Side-chain substitutions in an antibody Fv against Rhizobium etli UPF0386 protein RHE_CH01859

Target sequence, possibly one domain of the protein: MDISRTEQRILHLMAQGGRIEIIRDDNRKIENVSCFTRDGWLYPGVDLDLFRRLKRLKAIKSSGGQPYRITERGLRLVRSQLDNR

Starting Fv: VH: QVQLQQSGPRLVRPSQTLSLTCAISGDSDPSALPQDSWIRQSPSRGLEWLGRTQYFNRWHNDYAVSVKSRITVNPDTSRNQFTLQLNSVTPEDTALYYCARAVMLMIGFDSKKTYYWGQGTLVTVSS VL: QSALTQPASVSGSPGQSITISCTGTSSDDVDLNNANWYQQHPDKAPKVLLYEVSKRPSGVSSRFSGSKSGNTASLTISGLQAEDQADYHCSSLGSGNTWVFGGGTKLTVL

This is the structural model for those sequences.
């Protein structure tokens, strides 16, 4: 399973304790996607398309709707990419 | 080189709003991720982080619980500055107020942070 | 009740190593993996010595080092010098993306 360099960086950031938060509008459409480092810094490299791809990969999940955090599968995806370097 | 210059009144009456401005000059790296904060210091409580603002797609603000009901930090990108508003002040808000900018630069899978502080503004809340 | 506890004062002689502790209370959800350390000389703004426990910003001497064990972060100053006499503060991440400071430690160089 190939992940992009951008996806790898985000998953690495999330493996260090980062999270993704979303805001939905009144029609339940995602209006805003924000990635935070462990210590609350915004990382600007996450847009809606990237967020949806990380969900499709099952690399991130939430409990209760947010925040989204890395899964065990996400951790394995990051480790697999580091081993192949 | 980044420099922070503070301005604002040094005497505020109780129940009024304290307003301070922090002007930022000399931004050095457009890829660095800024956070702009207010911190105050008093003999009785030491250093207190008050709040911060940062931008991605929208402004994100976080405030200390002790002041959350009274504080606003406002960015002003057109003037490259940010402000502190603290409502309904009491003499216990007397303190030396600092603004600060922290920037984070991602280097590979690591990050490097750099910190800049304003000169400090002593604000007295008194009748 | 302070969320981070520091000793009020410490002292040491030139050339010695000293350690200043910063302990989070278990009830406050303080994340000491984000501990920062600050040096403050009289009438000056604080200066960041360490962030994320042990990382040094550019220009900070390697005489300043940091560590964490359990719920305590520690600042170690080796080769103590007269100019190290100052106040030292710790901070760390609290709940809700907030930051909290310890009460500060006055270091006296004897």
């Amino acid at each position: 399973m190939d992940i992009s360099r951008t996806e790898q960086r985000i998953l690495h950031l999330m493996a260090q304790g980062g999270r993704i938060e979303i805001i939905r509008d009144d029609n339940r459409k995602i209006e805003n996607v924000s990635c935070f480092t462990r210590d609350g810094w915004l990382y600007p490299g996450v847009d809606l398309d990237l967020f949806r791809r990380l969900k499709r990969l099952k690399a991130i999940k939430s409990s209760g709707g947010q925040p989204y955090r890395i899964t065990e599968r996400g951790l394995r995806l990051v480790r697999s990419q580091l081993d192949n370097r | 080189q980044v420099q922070l210059q503070q301005s604002g009144p040094r005497l505020v009456r109780p129940s009024q709003t304290l307003s301070l401005t922090c002007a930022i000059s000399g931004d050095s790296d457009p890829s660095a991720l800024p956070q702009d904060s207010w911190i105050r210091q008093s003999p009785s409580r030491g250093l207190e982080w008050l709040g911060r603002t940062q931008y991605f797609n929208r402004w994100h603000n976080d405030y200390a619980v002790s002041v959350k009901s009274r504080i606003t930090v406002n960015p002003d990108t057109s003037r490259n500055q940010f402000t502190l508003q603290l409502n309904s002040v009491t003499p216990e808000d007397t303190a030396l107020y600092y603004c600060a900018r922290a920037v984070m630069l991602m280097i590979g899978f690591d990050s490097k942070k750099t910190y800049y502080w304003g000169q400090g503004t002593l604000v007295t809340v008194s009748s | 009740q302070s969320a981070l506890t520091q000793p009020a004062s410490v002292s040491g002689s030139p050339g010695q190593s000293i350690t200043i502790s910063c302990t989070g209370t278990s009830s406050d959800d303080v994340d000491l993996n984000n501990a920062n350390w600050y040096q403050q000389h009289p009438d000056k703004a604080p200066k960041v010595l360490l962030y994320e426990v042990s990382k040094r910003p550019s220009g900070v001497s390697s005489r300043f080092s940091g560590s964490k064990s359990g719920n305590t972060a520690s600042l170690t100053i080796s080769g103590l010098q007269a100019e190290d006499q100052a106040d030292y503060h710790c901070s760390s991440l609290g709940s809700g993306n907030t930051w909290v400071f310890g009460g500060g430690t006055k270091l006296t160089v004897l």

The site centers on target residues Arg38 to Pro44. Arg38 and Asp39 lie in a loop, Gly40, Trp41 and Leu42 form a strand, and Tyr43 and Pro44 begin the next loop. The light chain mainly faces the charged end of this stretch. The heavy chain covers the strand and the following loop, and also reaches a target helix bearing Gln8, Arg9 and His12.

The structures here are computed rather than measured, so every effect on binding is a prediction too. Residues are numbered sequentially along each chain, without an antibody numbering scheme. Each design makes one substitution in the template, meaning the best design so far, and is compared with it.

1. Isoleucine in place of heavy-chain Met106, in CDR-H3, gives much higher predicted affinity. The methionine rests against target Tyr43, whereas the isoleucine touches both Tyr43 and Pro44. A branched, less flexible side chain probably fits these two rings more snugly and loses less freedom on binding. This design becomes the template.

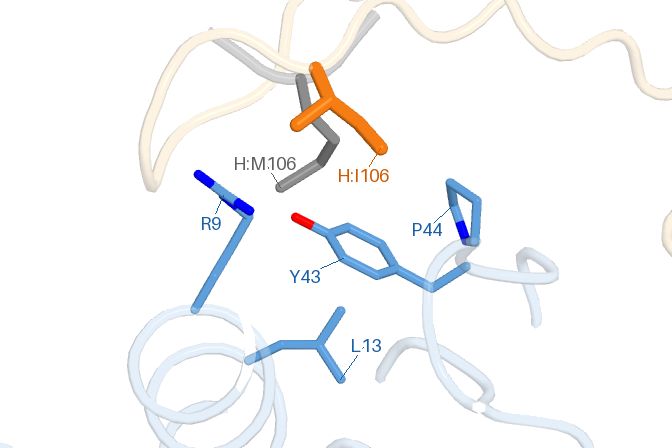
Heavy-chain Met106 (gray) and its isoleucine replacement (orange), with target Arg9, Leu13, Tyr43 and Pro44 in blue. Here and below, any dashes link polar atoms that lie close in one sampled model; some don't hold up in repeat predictions, and the text doesn't count them.

2. With tyrosine in place of heavy-chain Phe109, in CDR-H3, predicted affinity is about the same. Either ring lies against Gln8, Arg9 and His12 of the target helix. Tyrosine adds a hydrogen bond to Gln8, but the one from its own backbone to His12 is lost, so the two may cancel. The template keeps phenylalanine.

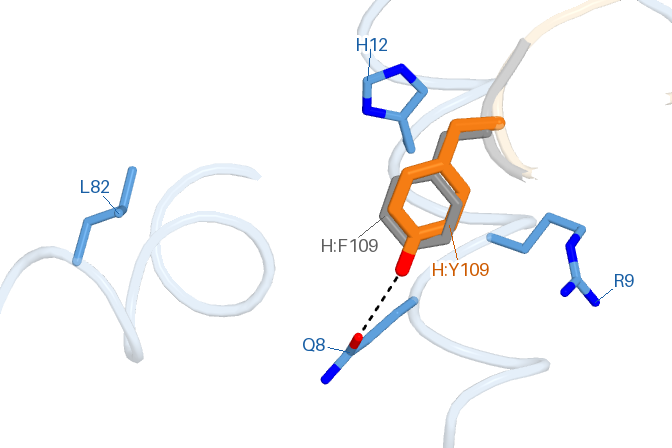
Tyrosine in place of heavy-chain Phe109, beside target Gln8, Arg9 and His12.

3. Phenylalanine in place of light-chain Leu93, in CDR-L3, makes predicted affinity higher. The ring keeps leucine's contact with target Asp39 and extends to Gly40. Nearby, light-chain Asn34 and the backbone of light-chain Asn33 gain hydrogen bonds to target Arg38. The light chain may sit better against this loop, though no single new contact can be credited. Phenylalanine is carried forward.

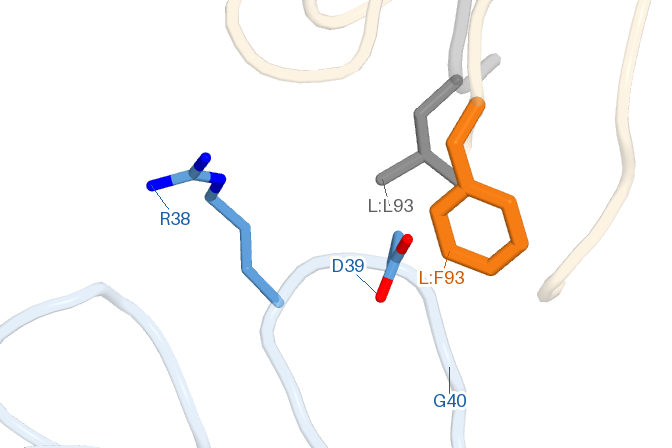
Phenylalanine in place of light-chain Leu93, with target Arg38, Asp39 and Gly40.

4. Histidine in place of light-chain Trp99, in CDR-L3, leaves predicted affinity essentially unchanged. Tryptophan leans on target Asp39, while the smaller histidine makes no lasting contact. Both new hydrogen bonds to target Arg38 disappear, and heavy-chain Gln35 gains one to the backbone of target Gly40. Either that compensates or the lost contacts are worth little. Tryptophan stays.

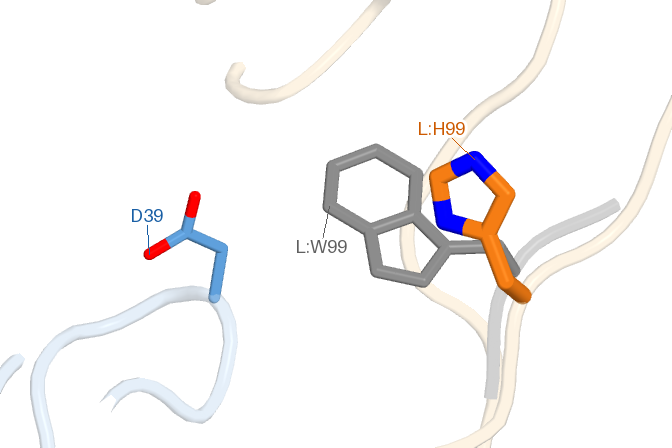
Histidine in place of light-chain Trp99, near target Asp39.

5. Lysine in place of light-chain Phe93 yields about the same predicted affinity. Lysine touches target Asp39 without forming a salt bridge and gives up target Gly40, while the surrounding hydrogen bonds shift just as in design 4. Neither an aromatic ring nor those bonds to target Arg38 therefore seem essential, and the contacts do not fully explain the advantage over leucine. The template retains phenylalanine.

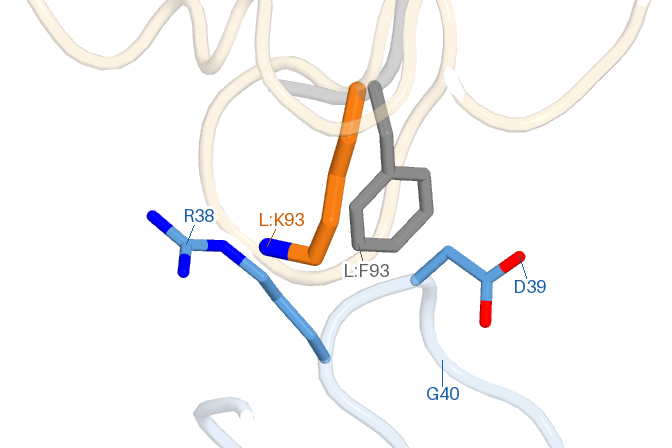
Lysine in place of light-chain Phe93, with target Arg38, Asp39 and Gly40.

6. With tyrosine in place of heavy-chain Gln54, in CDR-H2, predicted affinity is much lower. Glutamine hydrogen-bonds to the backbone of target Gly40 and Leu42 and also rests against Leu42. Its amide can both donate and accept, which suits an exposed strand edge. The tyrosine design cannot be placed reliably on the target, so its contacts are unknown, but a bulky ring plausibly disrupts that pairing. Glutamine is kept.

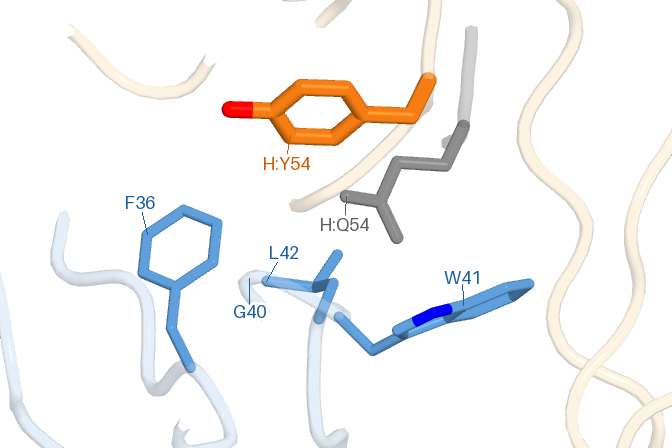
Tyrosine in place of heavy-chain Gln54, with target Phe36, Gly40, Trp41 and Leu42.

7. Glutamine in place of heavy-chain Arg58, in CDR-H2, makes no appreciable difference to predicted affinity. Arginine only grazes target Ile23 and Asn32, and glutamine just brushes Ile23. This looks like a rim position, where removing the charge costs little. The template is unchanged.

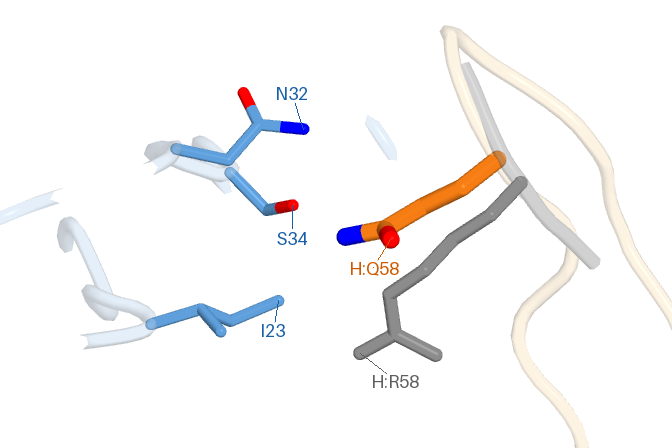
Glutamine in place of heavy-chain Arg58, near target Ile23, Asn32 and Ser34.

8. Tyrosine in place of heavy-chain Lys113, in CDR-H3, gives far lower predicted affinity. Lysine does two jobs, forming a salt bridge with target Asp39 and lying against target Trp41. Tyrosine preserves only the Trp41 contact. The lost charge pair is the likely cause, and a new contact between heavy-chain Arg52 and target Gly40 does not make up for it. Lysine remains.

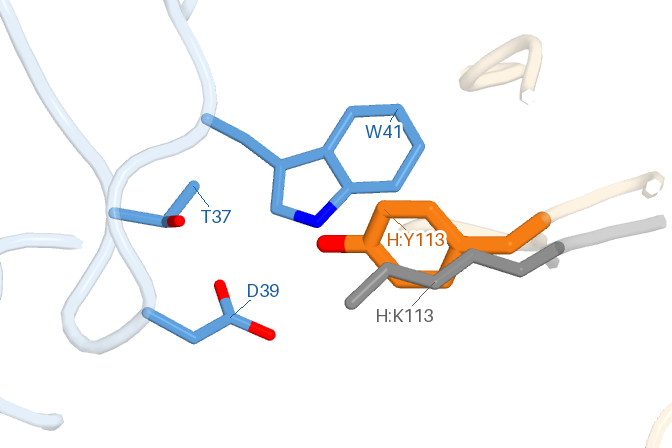
Tyrosine in place of heavy-chain Lys113, with target Thr37, Asp39 and Trp41.

9. With threonine in place of light-chain Asn34, in CDR-L1, predicted affinity is higher. Both residues touch target Arg38 and Asp39, but threonine lacks asparagine's hydrogen bond to Arg38. That arginine also loses its bond to the light-chain Asn33 backbone, while gaining packing from light-chain Asp31. The compact threonine may let it settle better against the aspartate, and exposed hydrogen bonds often contribute little because water competes for them. This design is the new template.

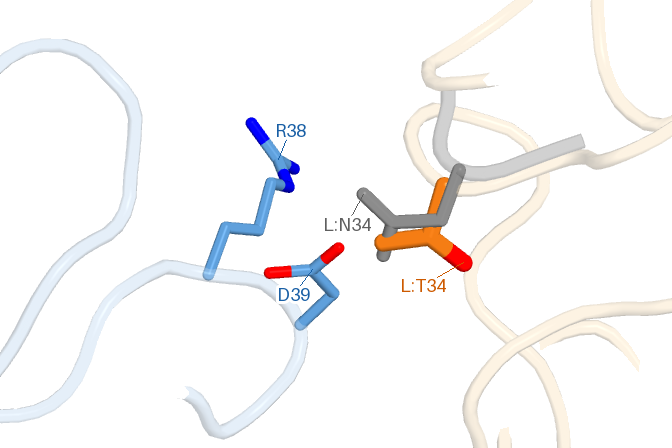
Threonine in place of light-chain Asn34, beside target Arg38 and Asp39.

10. Tryptophan in place of heavy-chain Lys113 makes predicted affinity much lower. Like tyrosine, it keeps contact with target Trp41 and forfeits the salt bridge to target Asp39. Heavy-chain Arg52 gains a hydrogen bond to the target Gly40 backbone, and heavy-chain Phe109 reaches target Leu82, without offsetting the loss. Both aromatic results point to a need for the positive charge, although bulk could also contribute. The template keeps lysine.

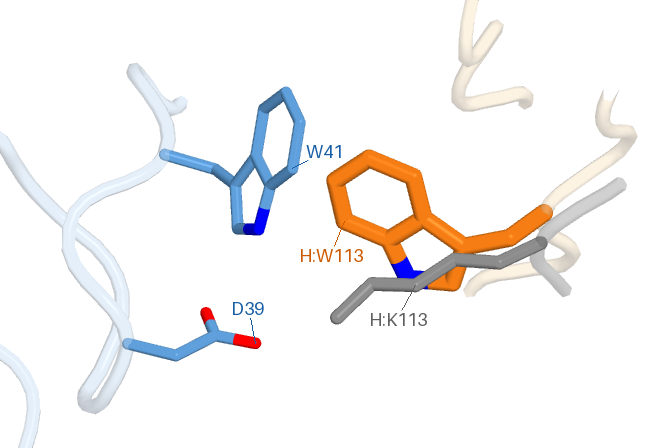
Tryptophan in place of heavy-chain Lys113, with target Asp39 and Trp41.

11. Phenylalanine in place of heavy-chain Met104, in CDR-H3, results in lower predicted affinity. Methionine touches target Trp41, while phenylalanine touches Thr37 and Tyr43 as well, and heavy-chain Arg52 gains a hydrogen bond to the target Gly40 backbone. These added contacts do not explain the drop. Perhaps the rigid ring crowds a space that flexible methionine fills comfortably. Methionine stays.

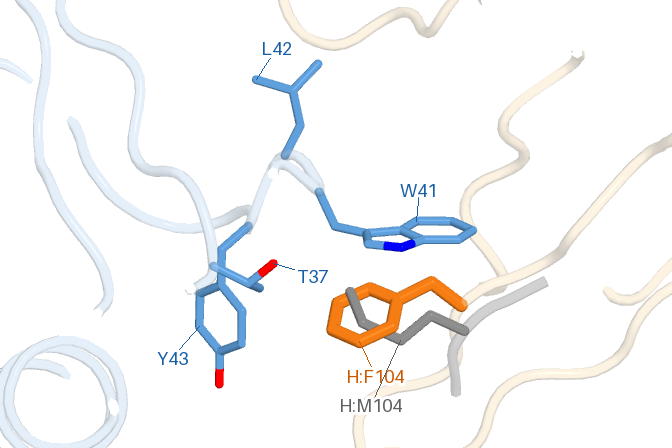
Phenylalanine in place of heavy-chain Met104, among target Thr37, Trp41, Leu42 and Tyr43.

12. Tyrosine in place of heavy-chain Phe109, now on the updated template, again leaves predicted affinity level. It keeps the contacts with target Gln8, Arg9 and His12, hydrogen-bonds to Gln8 and also touches target Leu82. The ring common to both residues probably does the useful work, with little net gain from the hydroxyl. The substitution is not adopted.

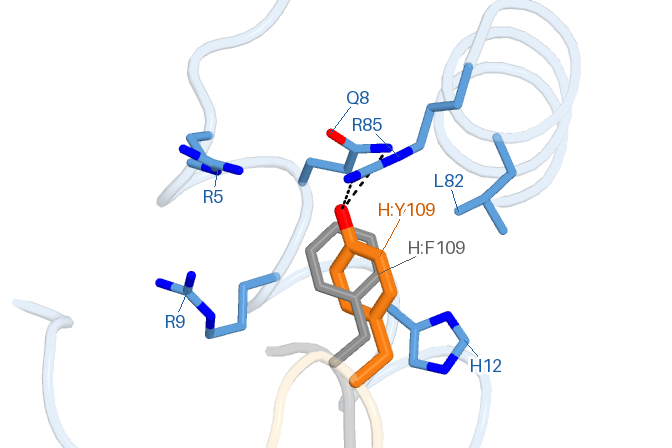
Tyrosine in place of heavy-chain Phe109, with target Gln8, Arg9, His12 and Leu82.

13. With glycine in place of light-chain Glu52, in CDR-L2, predicted affinity hardly moves. The glutamate sits near target Asp39, another negative charge, and glycine removes that pairing while making no stable contact itself. The repulsion may be weak in water, or its relief may be offset by a floppier loop. The template keeps glutamate.

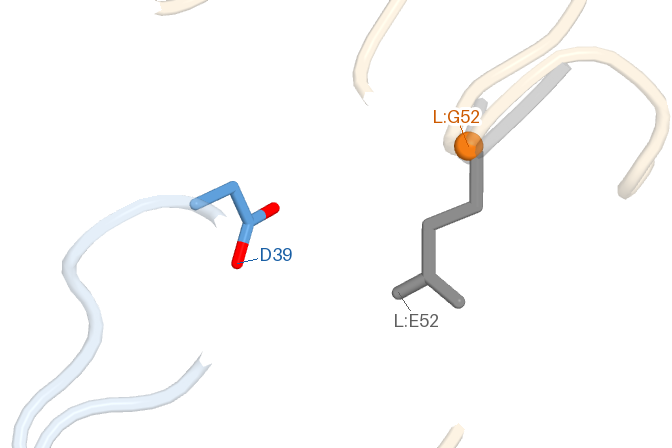
Glycine in place of light-chain Glu52, near target Asp39.

14. Aspartate in place of light-chain Asn33, in CDR-L1, gives much the same predicted affinity. It sits against target Arg38 as asparagine does and adds a salt bridge. That arginine already pairs with light-chain Asp31, so a second acid may barely repay the cost of shedding its water. Asparagine is retained.

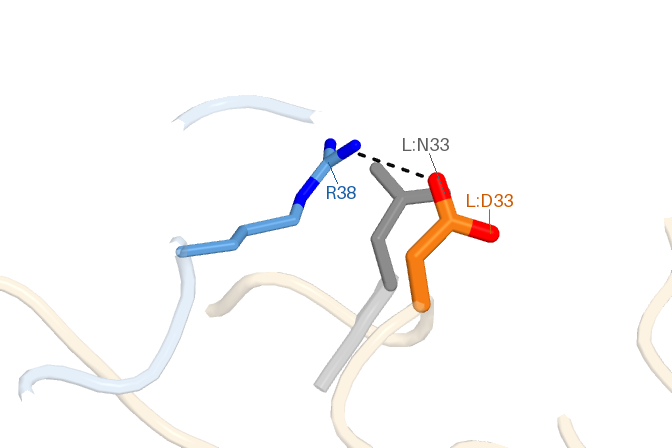
Aspartate in place of light-chain Asn33, beside target Arg38.

15. Glycine in place of heavy-chain Phe56, in CDR-H2, leaves predicted affinity roughly where it is. The ring covers target Leu42 and Pro44, whereas glycine scarcely reaches Leu42. Heavy-chain Asn57 gains a hydrogen bond to target Asn32, which may compensate, or the ring may contribute less than its contacts suggest. The template stands.

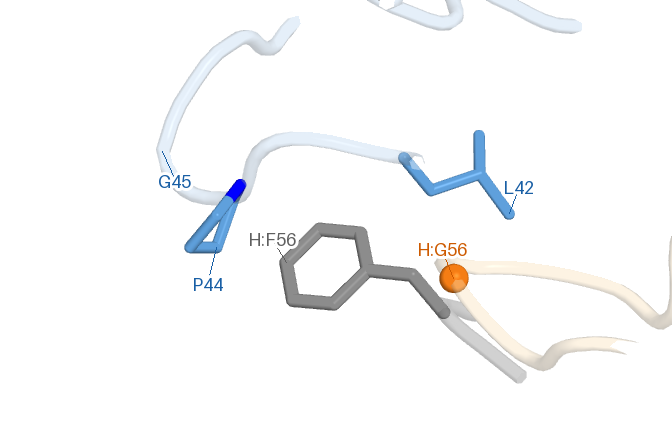
Glycine in place of heavy-chain Phe56, with target Leu42, Pro44 and Gly45.

The best of the series is design 9: VH: QVQLQQSGPRLVRPSQTLSLTCAISGDSDPSALPQDSWIRQSPSRGLEWLGRTQYFNRWHNDYAVSVKSRITVNPDTSRNQFTLQLNSVTPEDTALYYCARAVMLIIGFDSKKTYYWGQGTLVTVSS VL: QSALTQPASVSGSPGQSITISCTGTSSDDVDLNTANWYQQHPDKAPKVLLYEVSKRPSGVSSRFSGSKSGNTASLTISGLQAEDQADYHCSSFGSGNTWVFGGGTKLTVL

It carries heavy-chain Ile106 together with light-chain Phe93 and Thr34. Its predicted affinity is much higher than that of the starting Fv, and its interface is modeled with confidence.

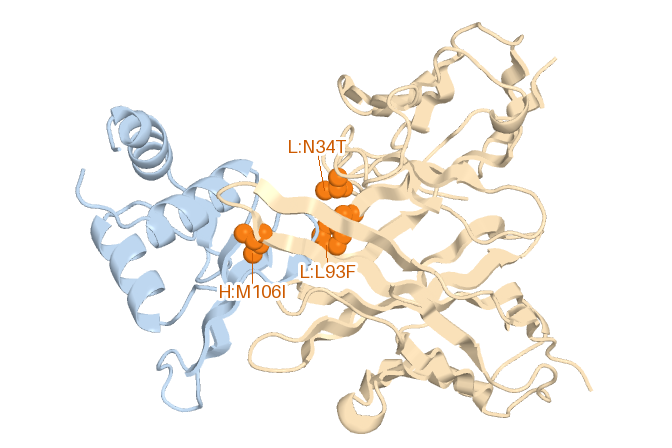
The whole final complex, with the target pale blue, the Fv pale orange and the side chains that differ from the start as orange spheres.

The predictions favor a binder with two polar anchors. Heavy-chain Gln54 pairs with the backbone of target Gly40 and Leu42, and heavy-chain Lys113 bridges to target Asp39 while lying against Trp41. Avoid large aromatics at either position, since each one tried sharply lowers predicted affinity.

Around these anchors, fit appears to matter more than size. Branched isoleucine is preferred at heavy-chain 106, against target Tyr43 and Pro44, while flexible methionine does better than phenylalanine at heavy-chain 104, against target Trp41. Either phenylalanine or tyrosine serves at heavy-chain 109 on the target helix. Facing target Arg38 and Asp39, the models favor threonine over asparagine at light-chain 34 and phenylalanine over leucine at light-chain 93, where lysine does about as well.

Heavy-chain 56 and 58 and light-chain 33, 52 and 99 each tolerate the one substitution tried, without benefit. An extra hydrogen bond, salt bridge or packing contact is not in itself a reason to expect higher affinity for this target.